Editing a minibinder against a Lactobacillales PH domain-containing protein

The target is a PH domain-containing protein from Lactobacillales.

Target sequence: MAKLHCISCDTIITFSMTRYTLKDRKKLCKTCANSLNVTAFSATKMTSDDVISALNNNTSIQKAKIIKQQLADAGVSDTFGTKKEISMLPDILHDDEIIKYATSGFLNAKTILILITDQRLLFLDSGMIYGTNTTEIPLDKINSVSYSKGLLLSTLVVYNGATAIKIDNIANDSIEKLTSEIKKSYSKYENQNAPLHNNNLISPADELKKFKELLDAGVISEKEFDSKKKELLKL

Starting binder: MSKKKKKENKRKIKFLKVAIALELAKVIKEKRAEARAEIREVRREGKGDVKKEVKRIRKRLKFHIKALRRIARREFYSLVAKILS

The two are predicted to dock like this:
């Protein structure tokens, strides 16, 4: 006689074990029934397809938990104003896609979630009513990245061939980790084009003026100012 | 530490406080302008539950401003620590 199996977990159902019989006569063990909130009565009205659908809904919840853990493990702390975009990640990310870092920024006068994975760089902007605008750059299309720290907030520039994307308003304590993870991810692709000069995309004069005022007030040292000047002018 | 050095540090910290406050105010002003533009667009389109979307935009703005103030405070104390070392 063939052994009985739970349609959900494939556990062999022995003679003494509690089981629920579905509408299609398949068996569901008590443990799986409890996990799915299925009673003995409701099981008689369900098919195996209904059980599989309920399991897939739990799988979506499990994927969201994994993503939350990945964000925590990456040390992600500043995703202000992008909680809706984070909630959409289970639907946007591939099943095998691993988050390396995330933060918030400002692109085209809008607040966005910036996400670097092991597959791509994503910019997410939830639509006002129903949609999400997703812009992605595959890692093999990234030529280079650069950043500039302001007094409170930083600017990231991503070069994609002859095109540059400028993201403002990234927290100063997030920009170094973000840039490092992007560089680490795309450096695995040896077919990168030469970087474009980015002097025209960043206005370093305004930022140098602010740092010069700090130097003149004695808030920062001449060494600190010279280091920032070199960074902003690429000397 | 001499009295002259303490007085100099006090001036530096006061200047830093003003500089950070001005930059924070500038960024908050920009975020408020962004939120107003989003609200105008949501009302112009009139799709879905406009009242709910306006409330969501305002709540997002509130959390943005809280985060910006937290960031500014962290940066201020980091730079103060450098002044006092």
């Amino acid at each position: 006689m063939a052994k009985l199996h739970c349609i959900s977990c494939d556990t062999i159902i022995t003679f003494s074990m509690t089981r629920y019989t579905l509408k299609d006569r398949k068996k569901l063990c008590k443990t799986c029934a409890n996990s799915l909130n299925v009673t003995a009565f409701s099981a008689t009205k369900m098919t195996s397809d209904d059980v599989i659908s309920a399991l897939n809904n739990n799988t979506s919840i499990q994927k969201a938990k994994i993503i939350k853990q990945q964000l925590a493990d990456a040390g992600v702390s500043d995703t202000f104003g992008t909680k809706k975009e984070i909630s959409m990640l289970p639907d946007i990310l591939h099943d095998d896609e691993i988050i390396k870092y995330a933060t918030s920024g400002f692109l085209n006068a809008k607040t966005i979630l910036i996400l670097i994975t092991d597959q791509r760089l994503l910019f997410l902007d939830s639509g006002m009513i129903y949609g999400t605008n997703t812009t992605e750059i595959p890692l093999d299309k990234i030529n280079s990245v650069s950043y500039s720290k302001g007094l409170l907030l930083s600017t990231l520039v991503v070069y994609n061939g002859a095109t540059a994307i400028k993201i403002d308003n990234i927290a100063n304590d997030s920009i170094e980790k973000l840039t490092s993870e992007i560089k680490k991810s795309y450096s695995k692709y040896e077919n990168q084009n030469a970087p474009l000069h980015n002097n025209n995309l960043i206005s370093p004069a305004d930022e140098l003026k602010k740092f010069k005022e700090l130097l003149d007030a004695g808030v920062i040292s001449e060494k600190e100012f010279d280091s920032k000047k070199k960074e902003l002018l690429k000397l | 530490m001499s009295k002259k050095k303490k007085k100099e540090n006090k001036r530096k910290i006061k200047f830093l406080k003003v500089a950070i406050a001005l930059e924070l105010a500038k960024v908050i002003k920009e975020k408020r302008a962004e939120a107003r533009a989003e609200i105008r667009e949501v009302r112009r389109e009139g799709k879905g539950d406009v009242k709910k979307e306006v409330k969501r935009i305002r709540k997002r703005l509130k959390f943005h401003i809280k985060a910006l103030r937290r960031i500014a405070r962290r940066e201020f104390y980091s730079l103060v620590a450098k002044i006092l070392s």

All structures and outcomes here are computed, and none is measured.

1. Changing glutamate 75 to methionine, in the binder's second helix, lowers predicted affinity. Glu75 rests against target Leu152, whereas the variant cannot be placed with confidence. A long nonpolar side chain may fit poorly here, but the contacts give no cause. The starting design remains the reference.

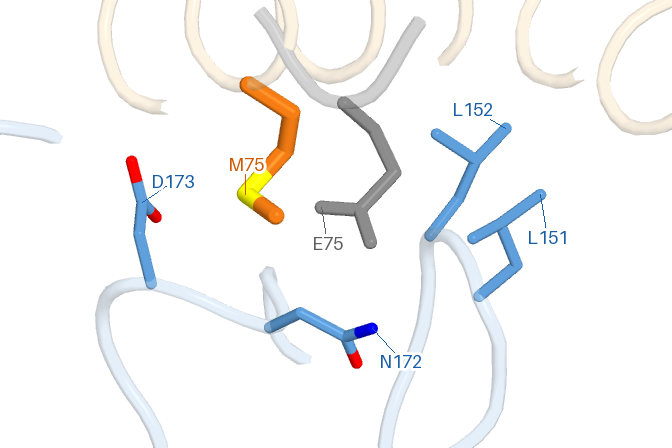
Glutamate 75 to methionine near target Leu151, Leu152, Asn172 and Asp173, with the old side chain gray, the new one orange and target residues blue. Only one of the repeated predictions is pictured each time, with dashes for its possible hydrogen bonds; a bond that most other predictions lack is treated as absent in the text.

2. With isoleucine 20 to lysine, in the first helix, the binder ranks lower and its position becomes uncertain. Ile20 lies against Leu151 and Leu152 in a target loop, and a charge is probably costly to bury against two leucines. Isoleucine stays.

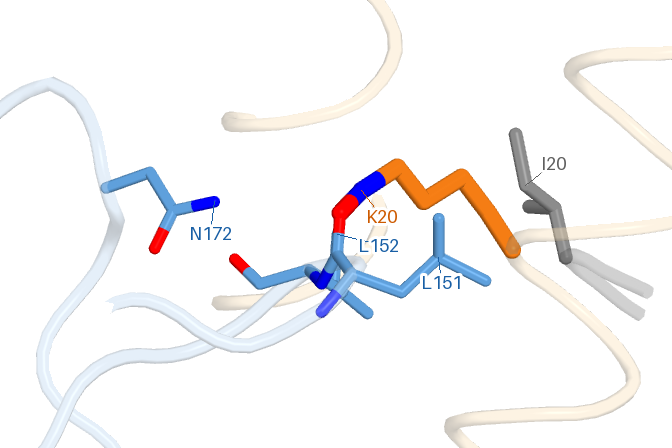
Isoleucine 20 to lysine near target Leu151, Leu152 and Asn172.

3. Leucine 68 to phenylalanine, in the second helix, comes out ahead in the prediction. Leucine meets only target Leu153, while the ring also reaches Phe80, Phe106 and Asn169, plausibly filling a largely hydrophobic space more completely. Binder Lys31 and His64 also gain hydrogen bonds to target Asn169 and Thr111, respectively. This variant becomes the reference.

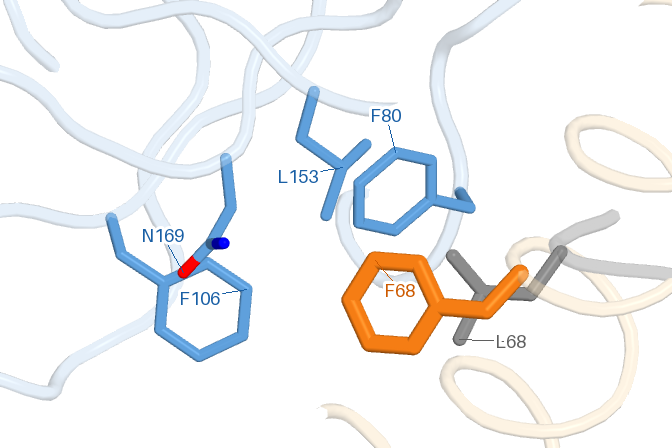
Leucine 68 to phenylalanine with target Phe80, Phe106, Leu153 and Asn169.

4. Predicted binding is unchanged by lysine 12 to alanine. In the reference, this first-helix lysine only grazes target Val219, and alanine makes no lasting contact, so there seems little to lose. The edit is not kept.

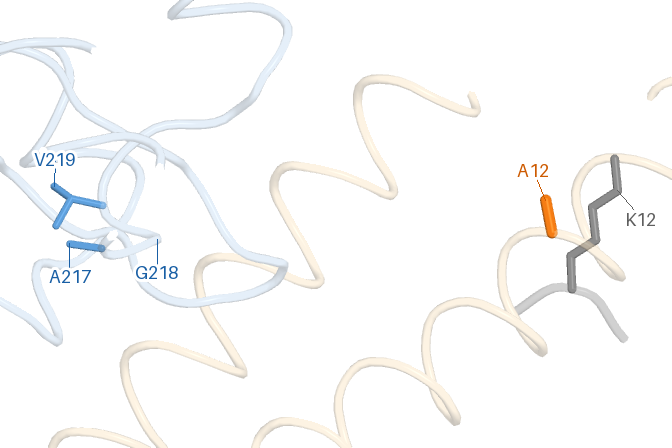
Lysine 12 to alanine near target Ala217, Gly218 and Val219.

5. Lysine 12 to glutamate also ranks level with the reference. Glutamate gives up the faint contact with target Val219 and finds no other partner, suggesting that the sign of the charge matters little here. Lysine stays.

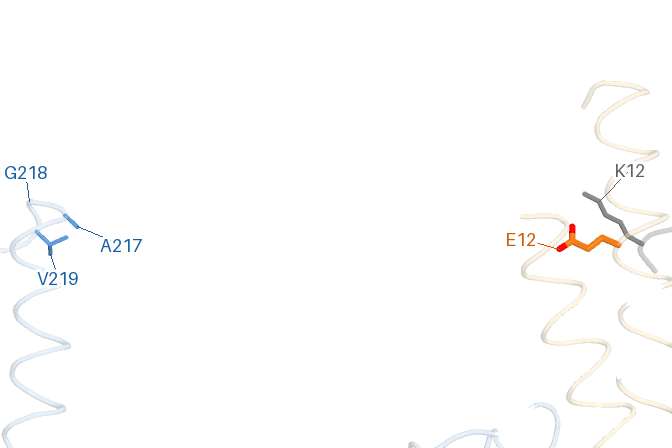
Lysine 12 to glutamate near target Ala217, Gly218 and Val219.

6. This step combines alanine 67 to leucine with arginine 70 to tyrosine, and the modelled interaction gets much weaker, with no reliable placement. In the reference's second helix, Ala67 touches target Phe80 and Arg70 forms a salt bridge with target Asp78. Leucine may crowd the ring, and tyrosine cannot supply the positive charge, but the two effects cannot be separated. Both edits are dropped.

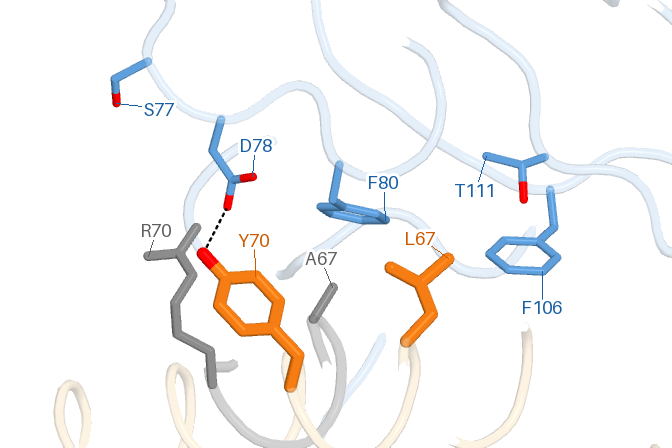
Alanine 67 to leucine and arginine 70 to tyrosine near target Ser77, Asp78, Phe80, Phe106 and Thr111.

7. Valine 42 to leucine, in the first helix, leaves predicted affinity about the same. Valine brushes target Ile129, while leucine has no consistent partner. Binder Glu34 loses target Ala109, and binder Phe68 loses target Phe80, at no evident cost. The reference stands.

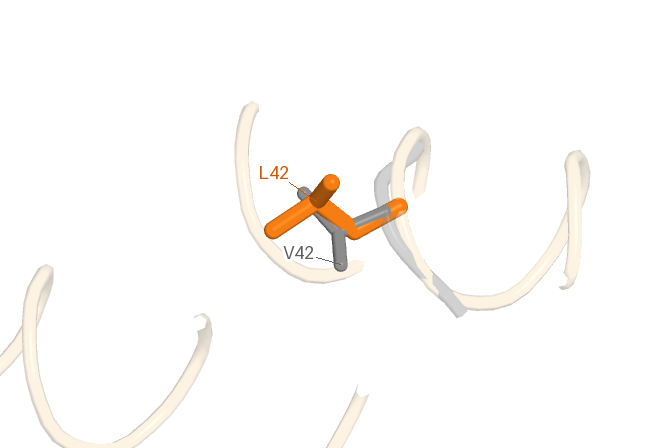
Valine 42 to leucine, with the old binder laid onto the new pose and no target residue close enough to draw.

8. Together, leucine 24 to alanine and lysine 52 to histidine make no appreciable difference to the prediction. Leu24, in the first helix, only skims target Leu152, and alanine loses that touch. Position 52, in the second, has no regular contact either way. Elsewhere, gains and losses may balance: binder Lys31 and Glu34 form hydrogen bonds to target Thr111, while Lys31 leaves target Phe106 and Asn169, and binder Glu23 leaves target Leu151. Neither edit is kept.

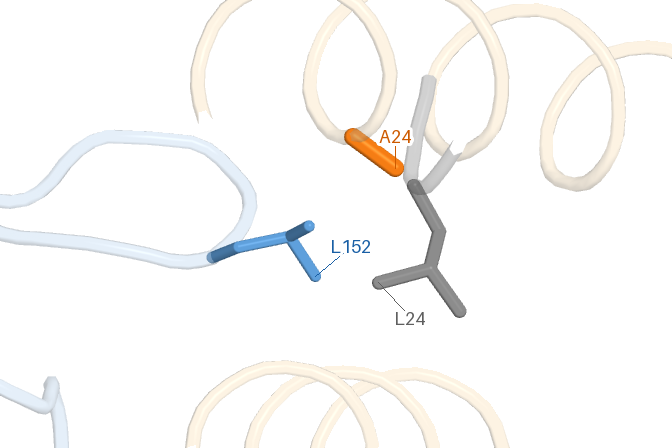
Leucine 24 to alanine beside target Leu152.

9. Lysine 12 to tryptophan, paired with lysine 82 to alanine, ranks alongside the reference. Where Lys12 hardly reaches target Val219, tryptophan lies against target Phe211, Glu224 and Lys228, and binder Glu8 and Phe15 add contacts too. Position 82, in the second helix, stays clear of the target. Why the broader interface brings no gain is not apparent. Both lysines remain.

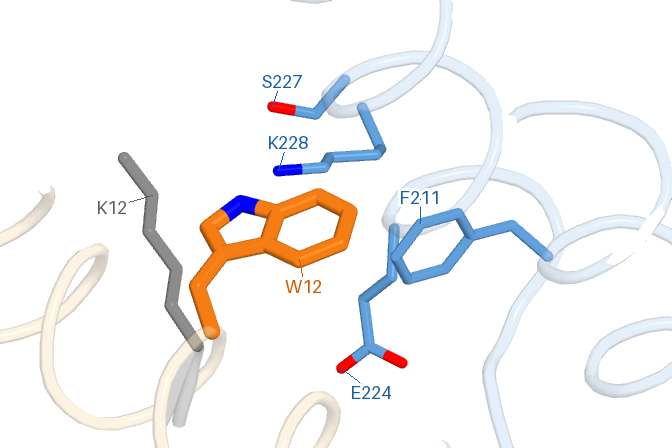
Lysine 12 to tryptophan with target Phe211, Glu224, Ser227 and Lys228, the old binder laid onto the new pose.

10. Predicted affinity decreases sharply with alanine 72 to valine, and the complex no longer has a dependable arrangement. Ala72 sits on the second helix against target Leu152. The likely reading is a close fit that accepts a methyl group but has no room for a branched side chain. Alanine is retained.

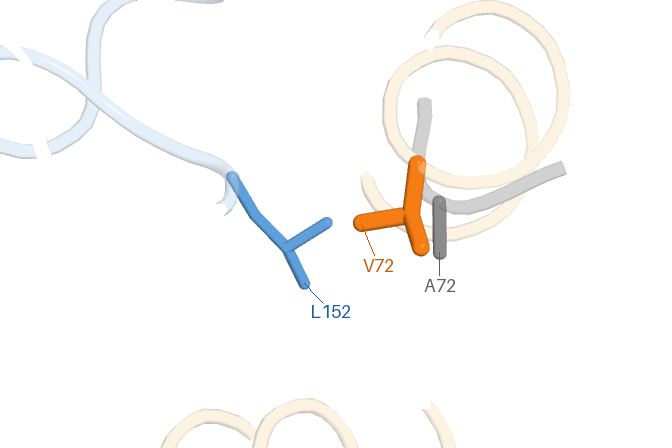
Alanine 72 to valine beside target Leu152, with the variant laid onto the earlier design's pose.

11. Histidine 64 to glutamine, in the second helix, improves predicted binding. Both residues hydrogen-bond to target Thr111, but histidine leans on target Phe80 and Phe106, whereas glutamine lies against Gly81. Binder Glu30 now meets target Phe106 and bonds to Asn169, while binder Lys31 trades those partners for target Thr111. The flexible amide may let these polar groups settle more favorably. The reference now carries Phe68 and Gln64.

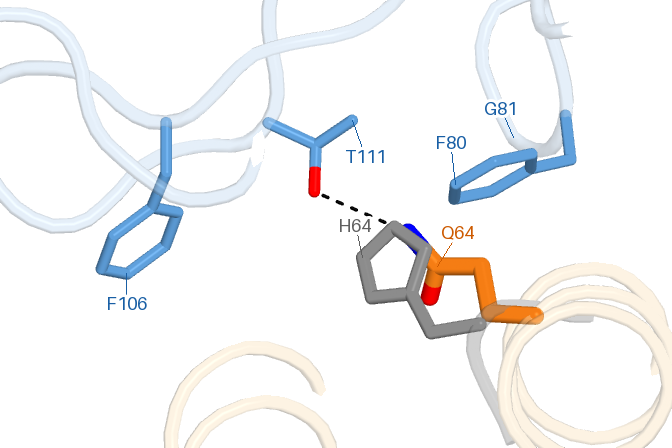
Histidine 64 to glutamine with target Phe80, Gly81, Phe106 and Thr111.

12. After glutamate 75 to threonine, the modelled interaction is about as strong as before. Glutamate touches target Leu152 and Asn172 but sits near the like charge of Asp173. Threonine keeps only Leu152, so relief from repulsion may offset lost contact. The charge appears dispensable, which suggests that methionine's shape or nonpolar character was the difficulty in step 1. Glutamate stays.

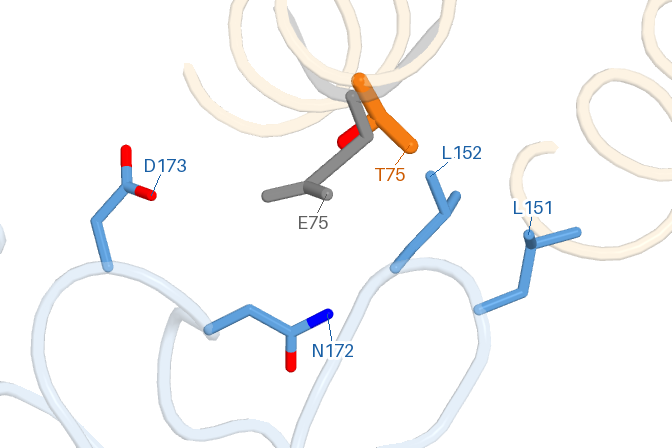
Glutamate 75 to threonine near target Leu151, Leu152, Asn172 and Asp173.

13. With phenylalanine 63 to aspartate and leucine 79 to phenylalanine, both in the second helix, the binder ranks higher. Position 63 has no sustained target contact before or after, while Phe79 rests against target Leu151, which leucine scarcely reaches. Fuller hydrophobic contact is a plausible cause, though neither edit is tested alone. Both enter the reference.

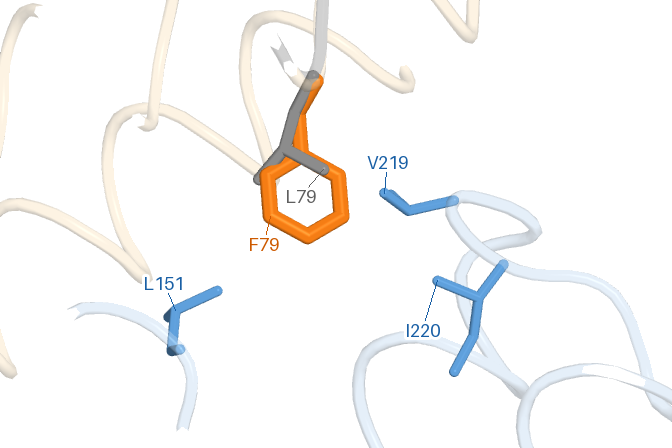
Leucine 79 to phenylalanine near target Leu151, Val219 and Ile220, with the old binder laid onto the new pose.

14. Arginine 56 to glutamate, in the second helix, leaves predicted binding unchanged. Arginine touches target Lys84 despite their like charges. The reversal might seem attractive, but glutamate forms no salt bridge or other stable contact. Binder Ile57 and Phe79 pick up target Met128 and Ile220, respectively, without evident benefit. Arginine is kept.

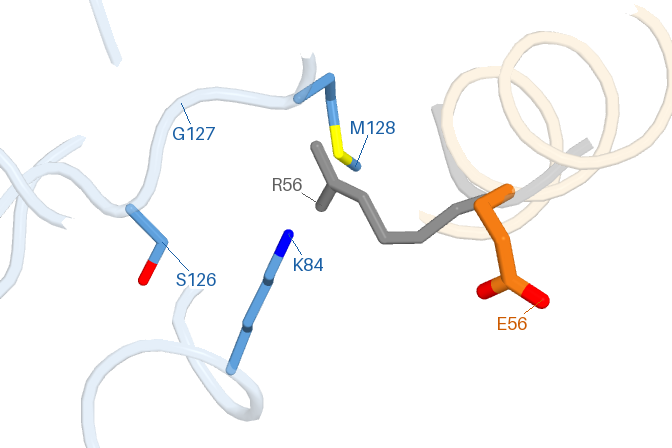
Arginine 56 to glutamate near target Lys84, Ser126, Gly127 and Met128.

15. Alanine 19 to isoleucine, in the first helix, comes out even in the prediction. Alanine lightly touches target Leu151 and Leu214, and isoleucine sits more firmly on Leu214. Binder Phe79 also gains target Leu214 and Ile220, and binder Ile83 gains target Val219. These additions do not explain the flat result, and the edit is not adopted.

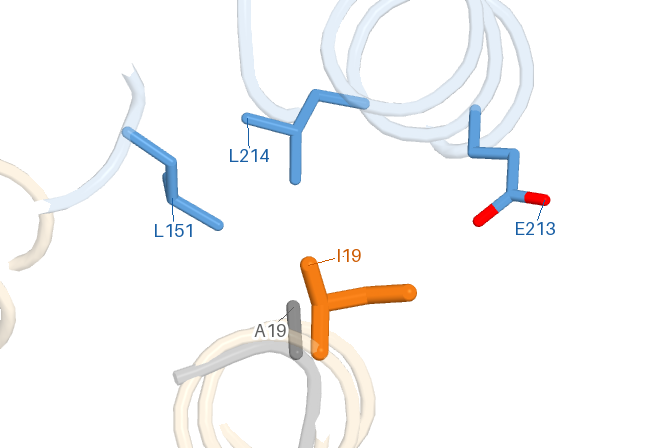
Alanine 19 to isoleucine near target Leu151, Glu213 and Leu214.

The best design is the reference from step 13, carrying Asp63, Gln64, Phe68 and Phe79. It ranks far higher than the starting binder, and its interface is predicted with confidence.

Final binder: MSKKKKKENKRKIKFLKVAIALELAKVIKEKRAEARAEIREVRREGKGDVKKEVKRIRKRLKDQIKAFRRIARREFYSFVAKILS

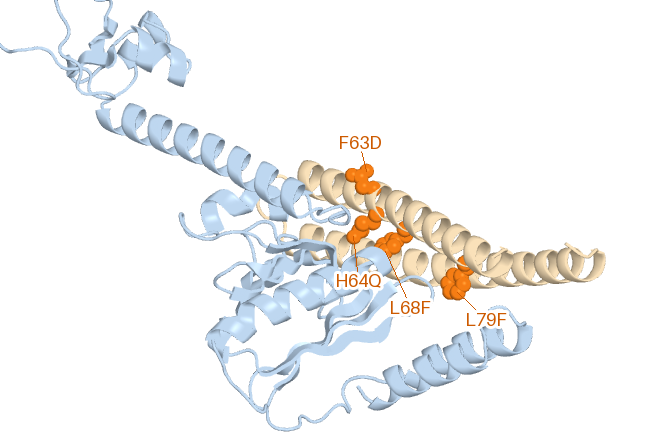
The whole final complex, with the target pale blue, the binder pale orange and side chains that differ from the start as orange spheres.

The predictions favor a close hydrophobic fit around the target's Leu151, Leu152, Leu153 and Phe80. On the binder, that means nonpolar Ile20, small Ala72 and an aromatic ring at 68, probably helped by another at 79. Binder Phe15 covers target Leu214 and Ala217, though it is never edited.

Around this core, the predictions favor glutamine over histidine at binder position 64, bonding to target Thr111 alongside binder Lys31 and Glu34. The model also pairs binder Arg74 with target Asp78 and Asp173, and binder Glu23 with target Lys210, although these salt bridges go untested.

The edits that the predictions disfavor are lysine at binder position 20, valine at 72, methionine at 75, and leucine at 67 combined with tyrosine at 70. Binder positions 12, 19, 24, 42, 52, 56 and 82 tolerate the edits tried but offer no predicted gain, even where contacts are added.